Q: The target is Tir chaperone protein (CesT) from Planctomycetaceae, possibly a single domain of it: MIATIKTALNTQSISELVEEVSTILETGAGCWKVEYEKRVLFLIVDEIHDRVRIMTPILKEEDLDEDDLWEVMEANFDRSLDARYAIGDGVLWSLFLHPLTDLSRNLFLDGLDQVVTLANNFGGSYCSSDIIFGSD

The starting minibinder is: SALMFWLHVTKQQAKGVLDPEASKSIVAEIDAAEADISKTEELLKALEELIEKLKKDPDEKERQKAELFQKLKDLIKKAYEEAQ

Predicted structure:
Amino acid sequence: MIATIKTALNTQSISELVEEVSTILETGAGCWKVEYEKRVLFLIVDEIHDRVRIMTPILKEEDLDEDDLWEVMEANFDRSLDARYAIGDGVLWSLFLHPLTDLSRNLFLDGLDQVVTLANNFGGSYCSSDIIFGSD
Amino acid sequence: SALMFWLHVTKQQAKGVLDPEASKSIVAEIDAAEADISKTEELLKALEELIEKLKKDPDEKERQKAELFQKLKDLIKKAYEEAQ
Repeated sequence: MIATIKTALNTQSISELVEEVSTILETGAGCWKVEYEKRVLFLIVDEIHDRVRIMTPILKEEDLDEDDLWEVMEANFDRSLDARYAIGDGVLWSLFLHPLTDLSRNLFLDGLDQVVTLANNFGGSYCSSDIIFGSD
Repeated sequence: SALMFWLHVTKQQAKGVLDPEASKSIVAEIDAAEADISKTEELLKALEELIEKLKKDPDEKERQKAELFQKLKDLIKKAYEEAQ
């Protein structure tokens, strides 16, 4: 099968999108610290491995209780859509991770919104949007 | 702070792109600098050594990693100087 050559998002096009929708606090080397929808987000582009990360910290791991851990694991199954809760470096994060290949402008912006929404809904609904799989 | 941000993203890049042994070594230096910013000088030396090794690699992808870590090292250095 011959793959169709498509213009993928790259560091420059992501920079332009981020400038349109957020306040850039730090940038360099394909990385951004931004304020978006009243949260601080980190964006990391890895062109070597064709990956984009959008992430925001929620709280320190030591401040999680057993019920919170169970709830985030369940939410990752059916309520977090394309984002997810994740523990790394002693912190609970809301995280969106996607290849740059085939990442559209709209999916990138949806990823930003899902990361923020998932973080804001910690301790409540634990969902990233109005759509909840498995809900009636 | 700016320094903590650049330490964090450099750790993520090291985990994502370096082989396990190099990654573990650099992450340990970053963890030390996060705990005590005066250790940032040791991290900068470790990054310079890493960059020199990557520049000499016959694989172009490894040499691209040298360019990335050079940019990250410069950003850490700038943030460290500003934190002094």

A: All structures and effects here are model-based predictions, untested by experiment.

Q: The first mutant is Trp6→Asp/Gln12→His/Val17→Glu/Lys65→Tyr. Binder Trp6 lies against the target's Thr27, Gly28 and Cys31. Gln12 touches target Ile44 and hydrogen-bonds to Asp89, while Val17 and Lys65 meet target His49 and Ile48, respectively. How would you characterise the impact on the bound state?

A: It is predicted to be greatly destabilised, with no reliable placement of the binder. Trading nonpolar contacts for acids may be costly, but these mutations can't be separated. The starting design remains the baseline.

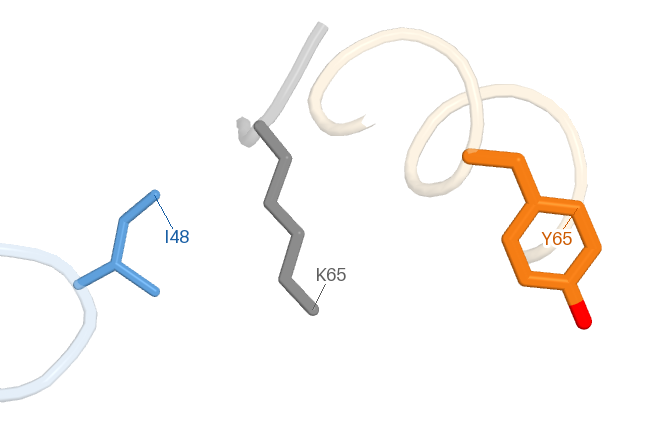
Lys65→Tyr, overlaid on the earlier pose by target Ile48, with the old side chain gray, the new one orange and the target blue. The close-ups each come from a single predicted structure, whose polar contacts are dashed; the text follows the consensus of the predictions, so the two can differ.

Q: Binder His8 rests on target Phe42 and Trp93. What's your verdict on His8→Phe: help, hindrance or neither?

A: A predicted help. Phe8 keeps those partners and reaches target Met55, so this greasy patch probably prefers a nonpolar side chain. His8→Phe joins the baseline.

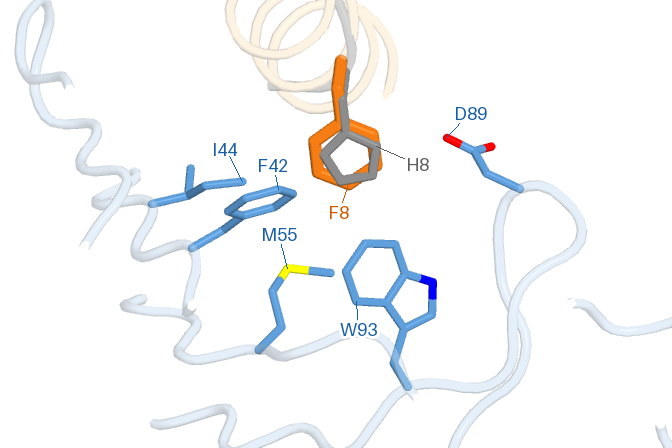
His8→Phe with target Phe42, Ile44, Met55, Asp89 and Trp93.

Q: Next is Phe5→Ile/Phe8→Leu/Lys65→Ser/Leu72→Ser. Phe5 sits against target Glu26, Trp32, Lys33 and Phe42, Phe8 on that greasy patch, Lys65 on target Ile48 and Leu72 on target Ala29. How's binding affected?

A: Very negatively, in the prediction, and no dependable complex emerges. Every replacement is smaller, so packing may suffer on both the first and fourth helices. The baseline stands.

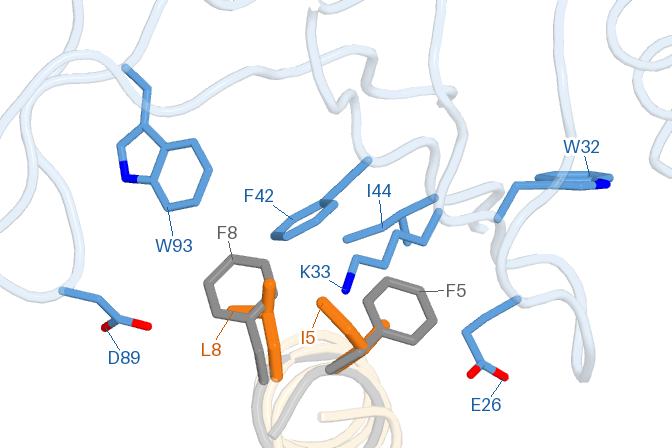
Phe5→Ile/Phe8→Leu, overlaid on the earlier pose near target Trp32, Phe42 and Trp93.

Q: Tell me what Phe5→Ile alone does to affinity, at that site by target Trp32 and Phe42.

A: It lowers predicted affinity sharply, again leaving the binder's position uncertain, and is dropped. This mutation could account for the previous result by itself. Branched isoleucine probably can't reproduce the ring's broad, flat contact.

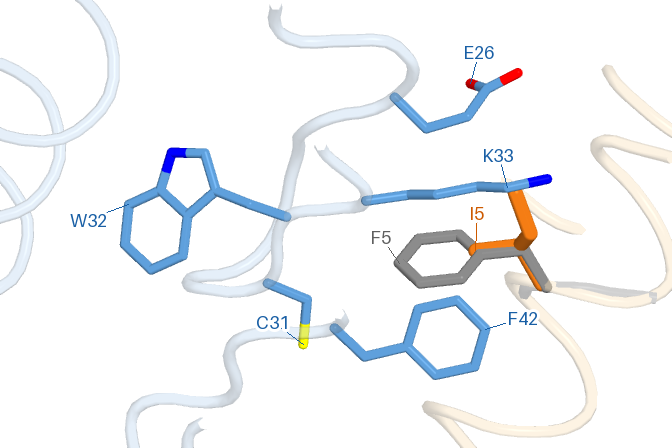
Phe5→Ile, overlaid on the earlier pose near target Glu26, Trp32, Lys33 and Phe42.

Q: Ala32, on the binder's second helix, has no lasting contact with the target. What is the impact of Ala32→Lys on the bound state?

A: It is essentially unaltered in the model. Lysine finds no partner either, presumably being too far from the interface. Ala32 stays.

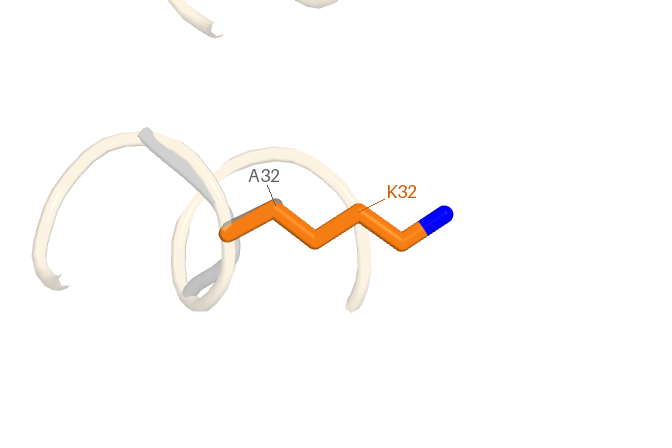
Ala32→Lys, with no target residue close enough to draw.

Q: Consider Trp6→Thr/Val9→Ile/Gln13→Val/Lys15→Arg. Trp6 covers target Thr27, Gly28 and Cys31, and Val9 meets target Cys31 and Ile44. Gln13 only grazes that area, and Lys15 has no regular partner in this baseline. Help or hindrance?

A: A predicted hindrance, so none is kept. Thr6 loses hold of the target, Ile9 retains only Cys31, and Val13 makes glancing contact. Arg15 gains a salt bridge to target Asp89, and binder Phe5 and Gln64 add contacts, but these apparently don't repay the lost packing.

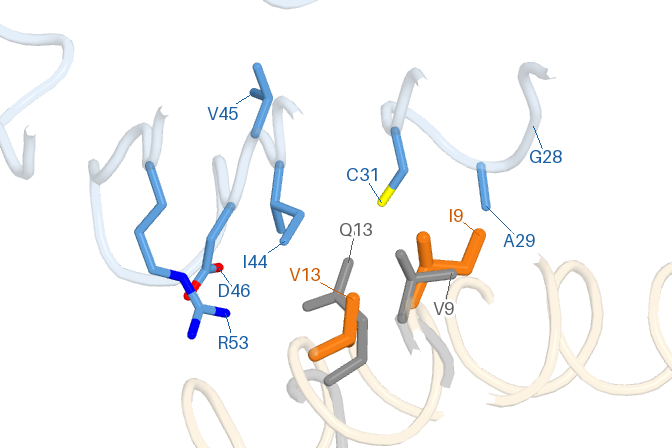
Gln13→Val/Val9→Ile near target Ala29, Cys31, Ile44 and Asp46.

Q: Now Ser1→Pro/Val9→Asp/Gln12→Asn/Leu68→Tyr. Ser1 brushes target Lys33 and Leu68 brushes target Ala29. Val9 and Gln12 both lean on target Ile44, with Val9 also on Cys31. How is binding affected?

A: Very negatively, by the prediction, which gives no trustworthy arrangement. Burying an aspartate against Cys31 and Ile44 is a plausible cause, though it isn't isolated. The baseline holds.

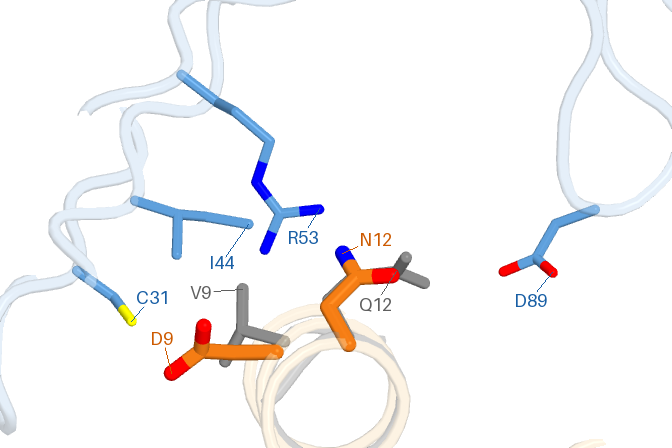
Val9→Asp/Gln12→Asn, overlaid on the earlier pose near target Cys31, Ile44, Arg53 and Asp89.

Q: In Ala2→Pro/Gln13→Asn/Lys15→Glu/Val17→Phe, Ala2 skims target Glu26, Gln13 skims the area around target Ile44, Lys15 is unpartnered, and Val17 contacts target Ile48 and His49. What does that do to affinity?

A: It lowers predicted affinity, and the mutant is set aside. Pro2 settles against target Glu26, Phe17 adds target Asp46, and binder Trp6 and Gln12 gain hydrogen bonds. Asn13 only grazes target Cys31, and Glu15 stays free. These contacts don't explain the decline.

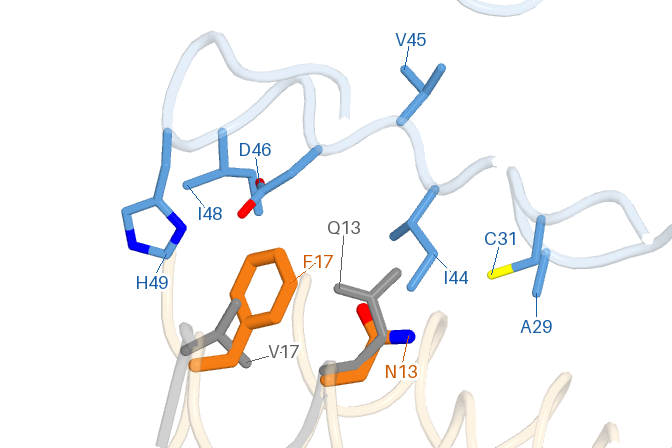
Val17→Phe/Gln13→Asn near target Cys31, Asp46, Ile48 and His49.

Q: Take Phe5→Met/Trp6→Phe/Val9→Ile/Leu75→Met. The first three line the target from Glu26 to Lys33, plus Phe42 and Ile44, and Leu75 touches target Gly28. How would you describe the impact on the bound state?

A: It is predicted to be severely destabilised, with no well-defined docking, so the baseline stays. The replacements are all hydrophobic, suggesting that shape matters too. Losing Phe5 is the leading suspect, given Phe5→Ile.

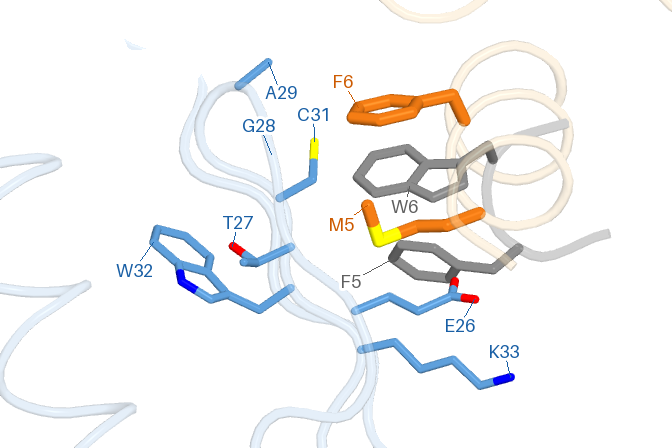
Phe5→Met/Trp6→Phe near target Glu26, Thr27, Cys31 and Trp32.

Q: And your verdict on Trp6→Asn alone, where the ring spans target Thr27, Gly28 and Cys31?

A: A predicted hindrance, and it isn't kept. Asn6 just brushes Gly28, while binder Phe5 picks up the ring's former partners. A small polar side chain probably covers this surface too poorly.

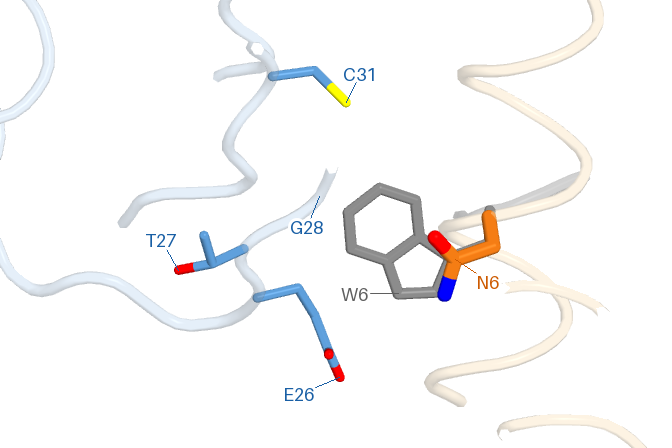
Trp6→Asn with target Glu26, Thr27, Gly28 and Cys31.

Q: Then there's Phe5→Met/Trp6→Phe/Lys11→Glu/Gln13→Glu. The rings flank target Cys31, Lys11 forms a salt bridge with target Asp89, and Gln13 lightly touches target Asp46 and its neighbours. How's binding affected?

A: Very negatively, the prediction says, with no convincing bound position. Besides removing Phe5, this puts acids where target Asp89 and Asp46 could repel them. The baseline is unchanged.

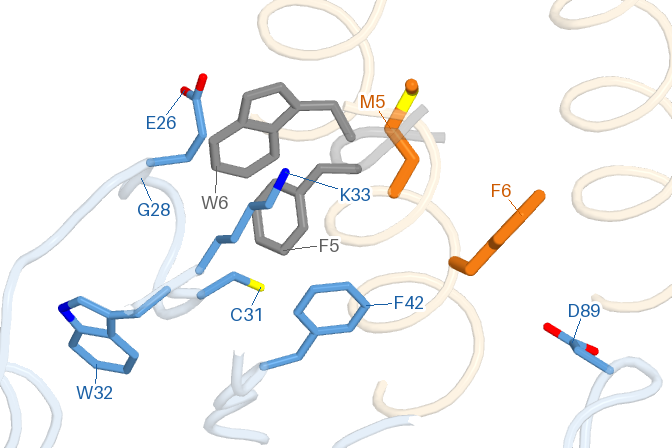
Trp6→Phe/Phe5→Met, overlaid on the earlier pose near target Glu26, Cys31, Trp32 and Phe42.

Q: In Ser1→Asp/Phe8→Trp/Leu68→Ile/Leu72→Phe, Ser1 grazes target Lys33, and Phe8 occupies target Phe42, Met55 and Trp93. Leu72 rests on target Ala29, which Leu68 just reaches. Tell me what happens to affinity.

A: Predicted affinity falls, so these are dropped. Trp8 adds target Ile44, Ile68 meets target Ile48, Phe72 adds target Cys31, and Asp1 still grazes Lys33. However, binder Val9 loses Ile44, so the larger rings may crowd an existing fit.

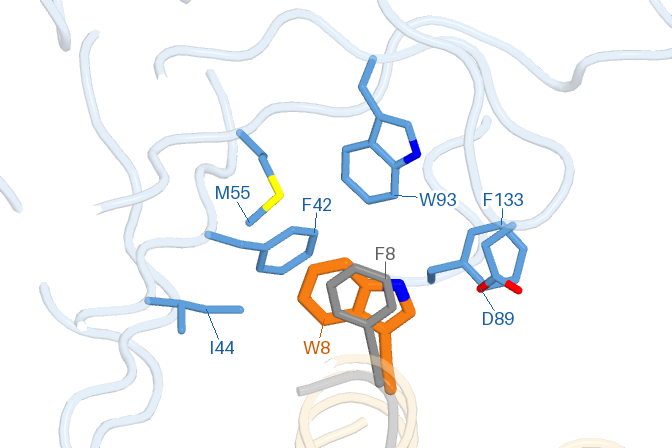
Phe8→Trp near target Phe42, Ile44, Met55 and Trp93.

Q: Next is Trp6→Phe/Gly16→Asp/Leu18→Lys/Lys65→Met. Trp6 lies over target Thr27, Gly28 and Cys31, and Gly16 has a backbone hydrogen bond to target His49. Leu18 has no regular partner, and Lys65 touches target Ile48. What is the impact on the bound state?

A: It is predicted to be stabilised, and the whole set enters the baseline. Phe6 keeps only Thr27, while binder Phe5 takes up Cys31. Asp16 forms a salt bridge with target Arg53, despite the like charge of target Asp46 nearby, and Lys18 stays free. Met65 contacts Ile48 and His49, and binder Lys61 and Gln64 join it on Ile48, though Val17 leaves His49.

Closer packing around that target loop and the new charge pair may both contribute, but no mutation can be credited alone. Since Phe6 is tolerated here, Phe5→Met looks more suspect in the earlier mutants containing both.

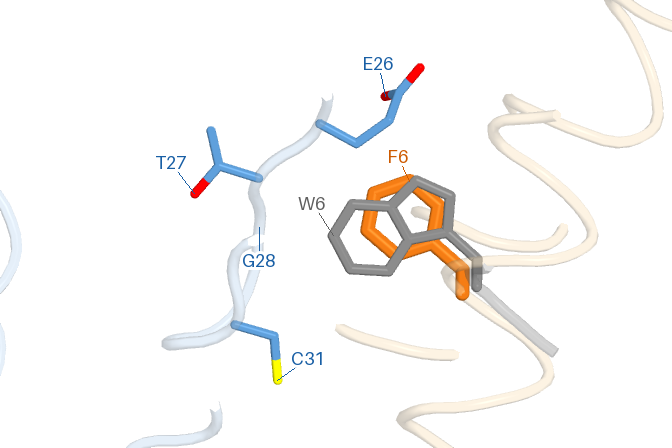
Trp6→Phe with target Glu26, Thr27, Gly28 and Cys31.

Q: With Phe8 on target Phe42, Met55 and Trp93, is Phe8→Met a help or a hindrance?

A: Neither, really, in the prediction, so Phe8 stays. Met8 retains only Phe42. Binder Gln12 trades its hydrogen bond to target Asp89 for contact with Arg53, and Asp16 swaps its salt bridge for contact with target His49. Nonpolar character may matter more at position 8 than a ring does.

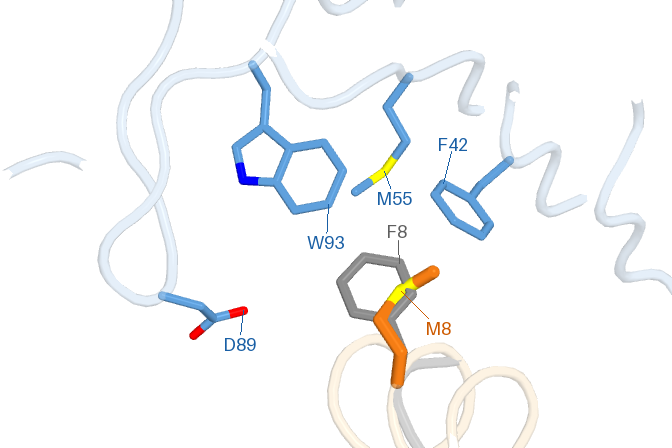
Phe8→Met with target Phe42, Met55, Asp89 and Trp93.

Q: Consider Phe5→Leu/Gln12→Leu/Lys61→Leu/Leu75→Lys. Phe5 sits among target Glu26, Cys31, Trp32, Lys33 and Phe42, and Gln12 engages target Ile44 and Asp89. Lys61 touches target Ile48, and Leu75 target Gly28. How is binding affected?

A: Very negatively, according to the model, and the binder docks differently. Leu5 and Leu12 lose steady contact, Leu61 lands on target Pro57 and Val91, and Lys75 skims target His49. Losing the Phe5 anchor probably contributes. The baseline remains.

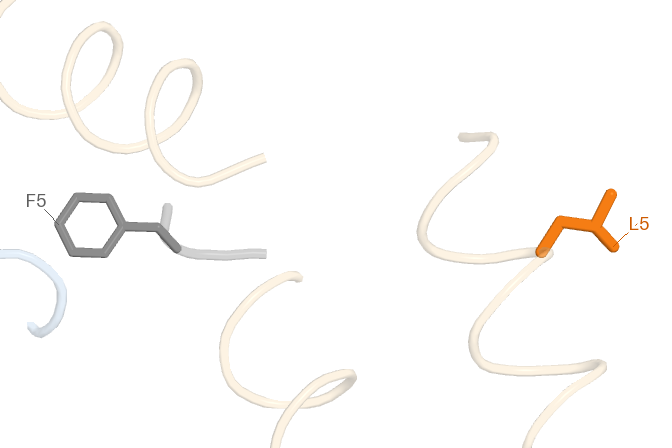
Phe5→Leu, with the old binder overlaid on the new pose and no target residue close enough to draw.

Q: Binder Leu68 now rests on target Ile48. Tell me what Leu68→Lys does to affinity.

A: It leaves predicted affinity about the same, and Leu68 stays. Lys68 touches target Ala29 and hydrogen-bonds to the backbone of Ala29 and Val45. Binder Asp16 again exchanges its salt bridge for contact with target His49. The gains and losses may simply cancel.

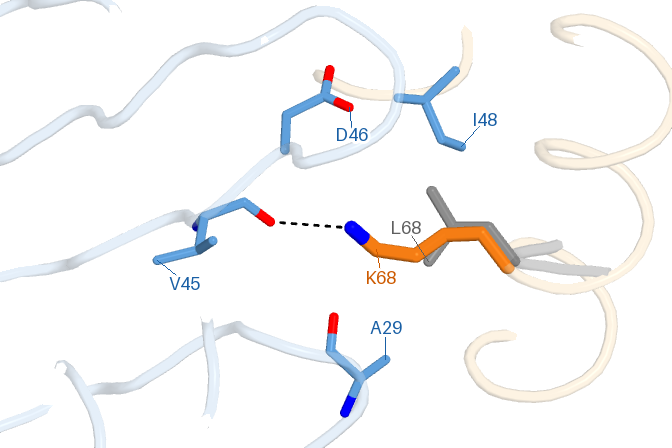
Leu68→Lys with target Ala29, Val45, Asp46 and Ile48.

Q: Which design is best overall?

A: The one carrying Trp6→Phe/His8→Phe/Gly16→Asp/Leu18→Lys/Lys65→Met, with a confidently modelled interface and far better predicted binding than the start: SALMFFLFVTKQQAKDVKDPEASKSIVAEIDAAEADISKTEELLKALEELIEKLKKDPDEKERQMAELFQKLKDLIKKAYEEAQ

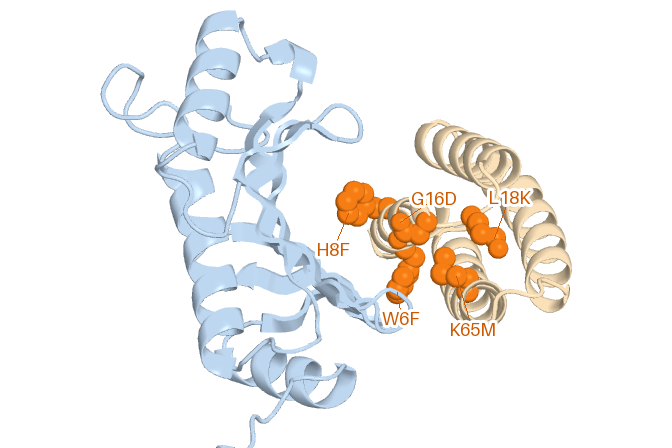
The final complex, with the target pale blue, the binder pale orange and side chains that differ from the start as orange spheres.

Q: What does this target want from a binder?

A: The predictions favor a hydrophobic first helix across the target's strands, anchored by Phe5 against target Trp32 and Phe42. Every mutant replacing that ring fares much worse. Position 8 favors phenylalanine or methionine by target Phe42, position 6 an aromatic ring by target Thr27, and position 9 appears suited to valine on target Cys31 and Ile44.

Around this core, the best model pairs binder Lys11, Gln12 and Lys15 with target Asp89, and Asp16 with target Arg53, although the Gln12 and Asp16 bonds can go at little predicted cost. On the fourth helix, Met65 and its neighbours gather around target Ile48, with leucine or lysine acceptable at 68, while Leu72 and Leu75 cover target Ala29 and Gly28.

The predictions argue against replacing Phe5 or putting a small polar residue at 6. Less certainly, since these come with other mutations, they disfavor acids at 9 or 11 and extra bulk at 8 and 72.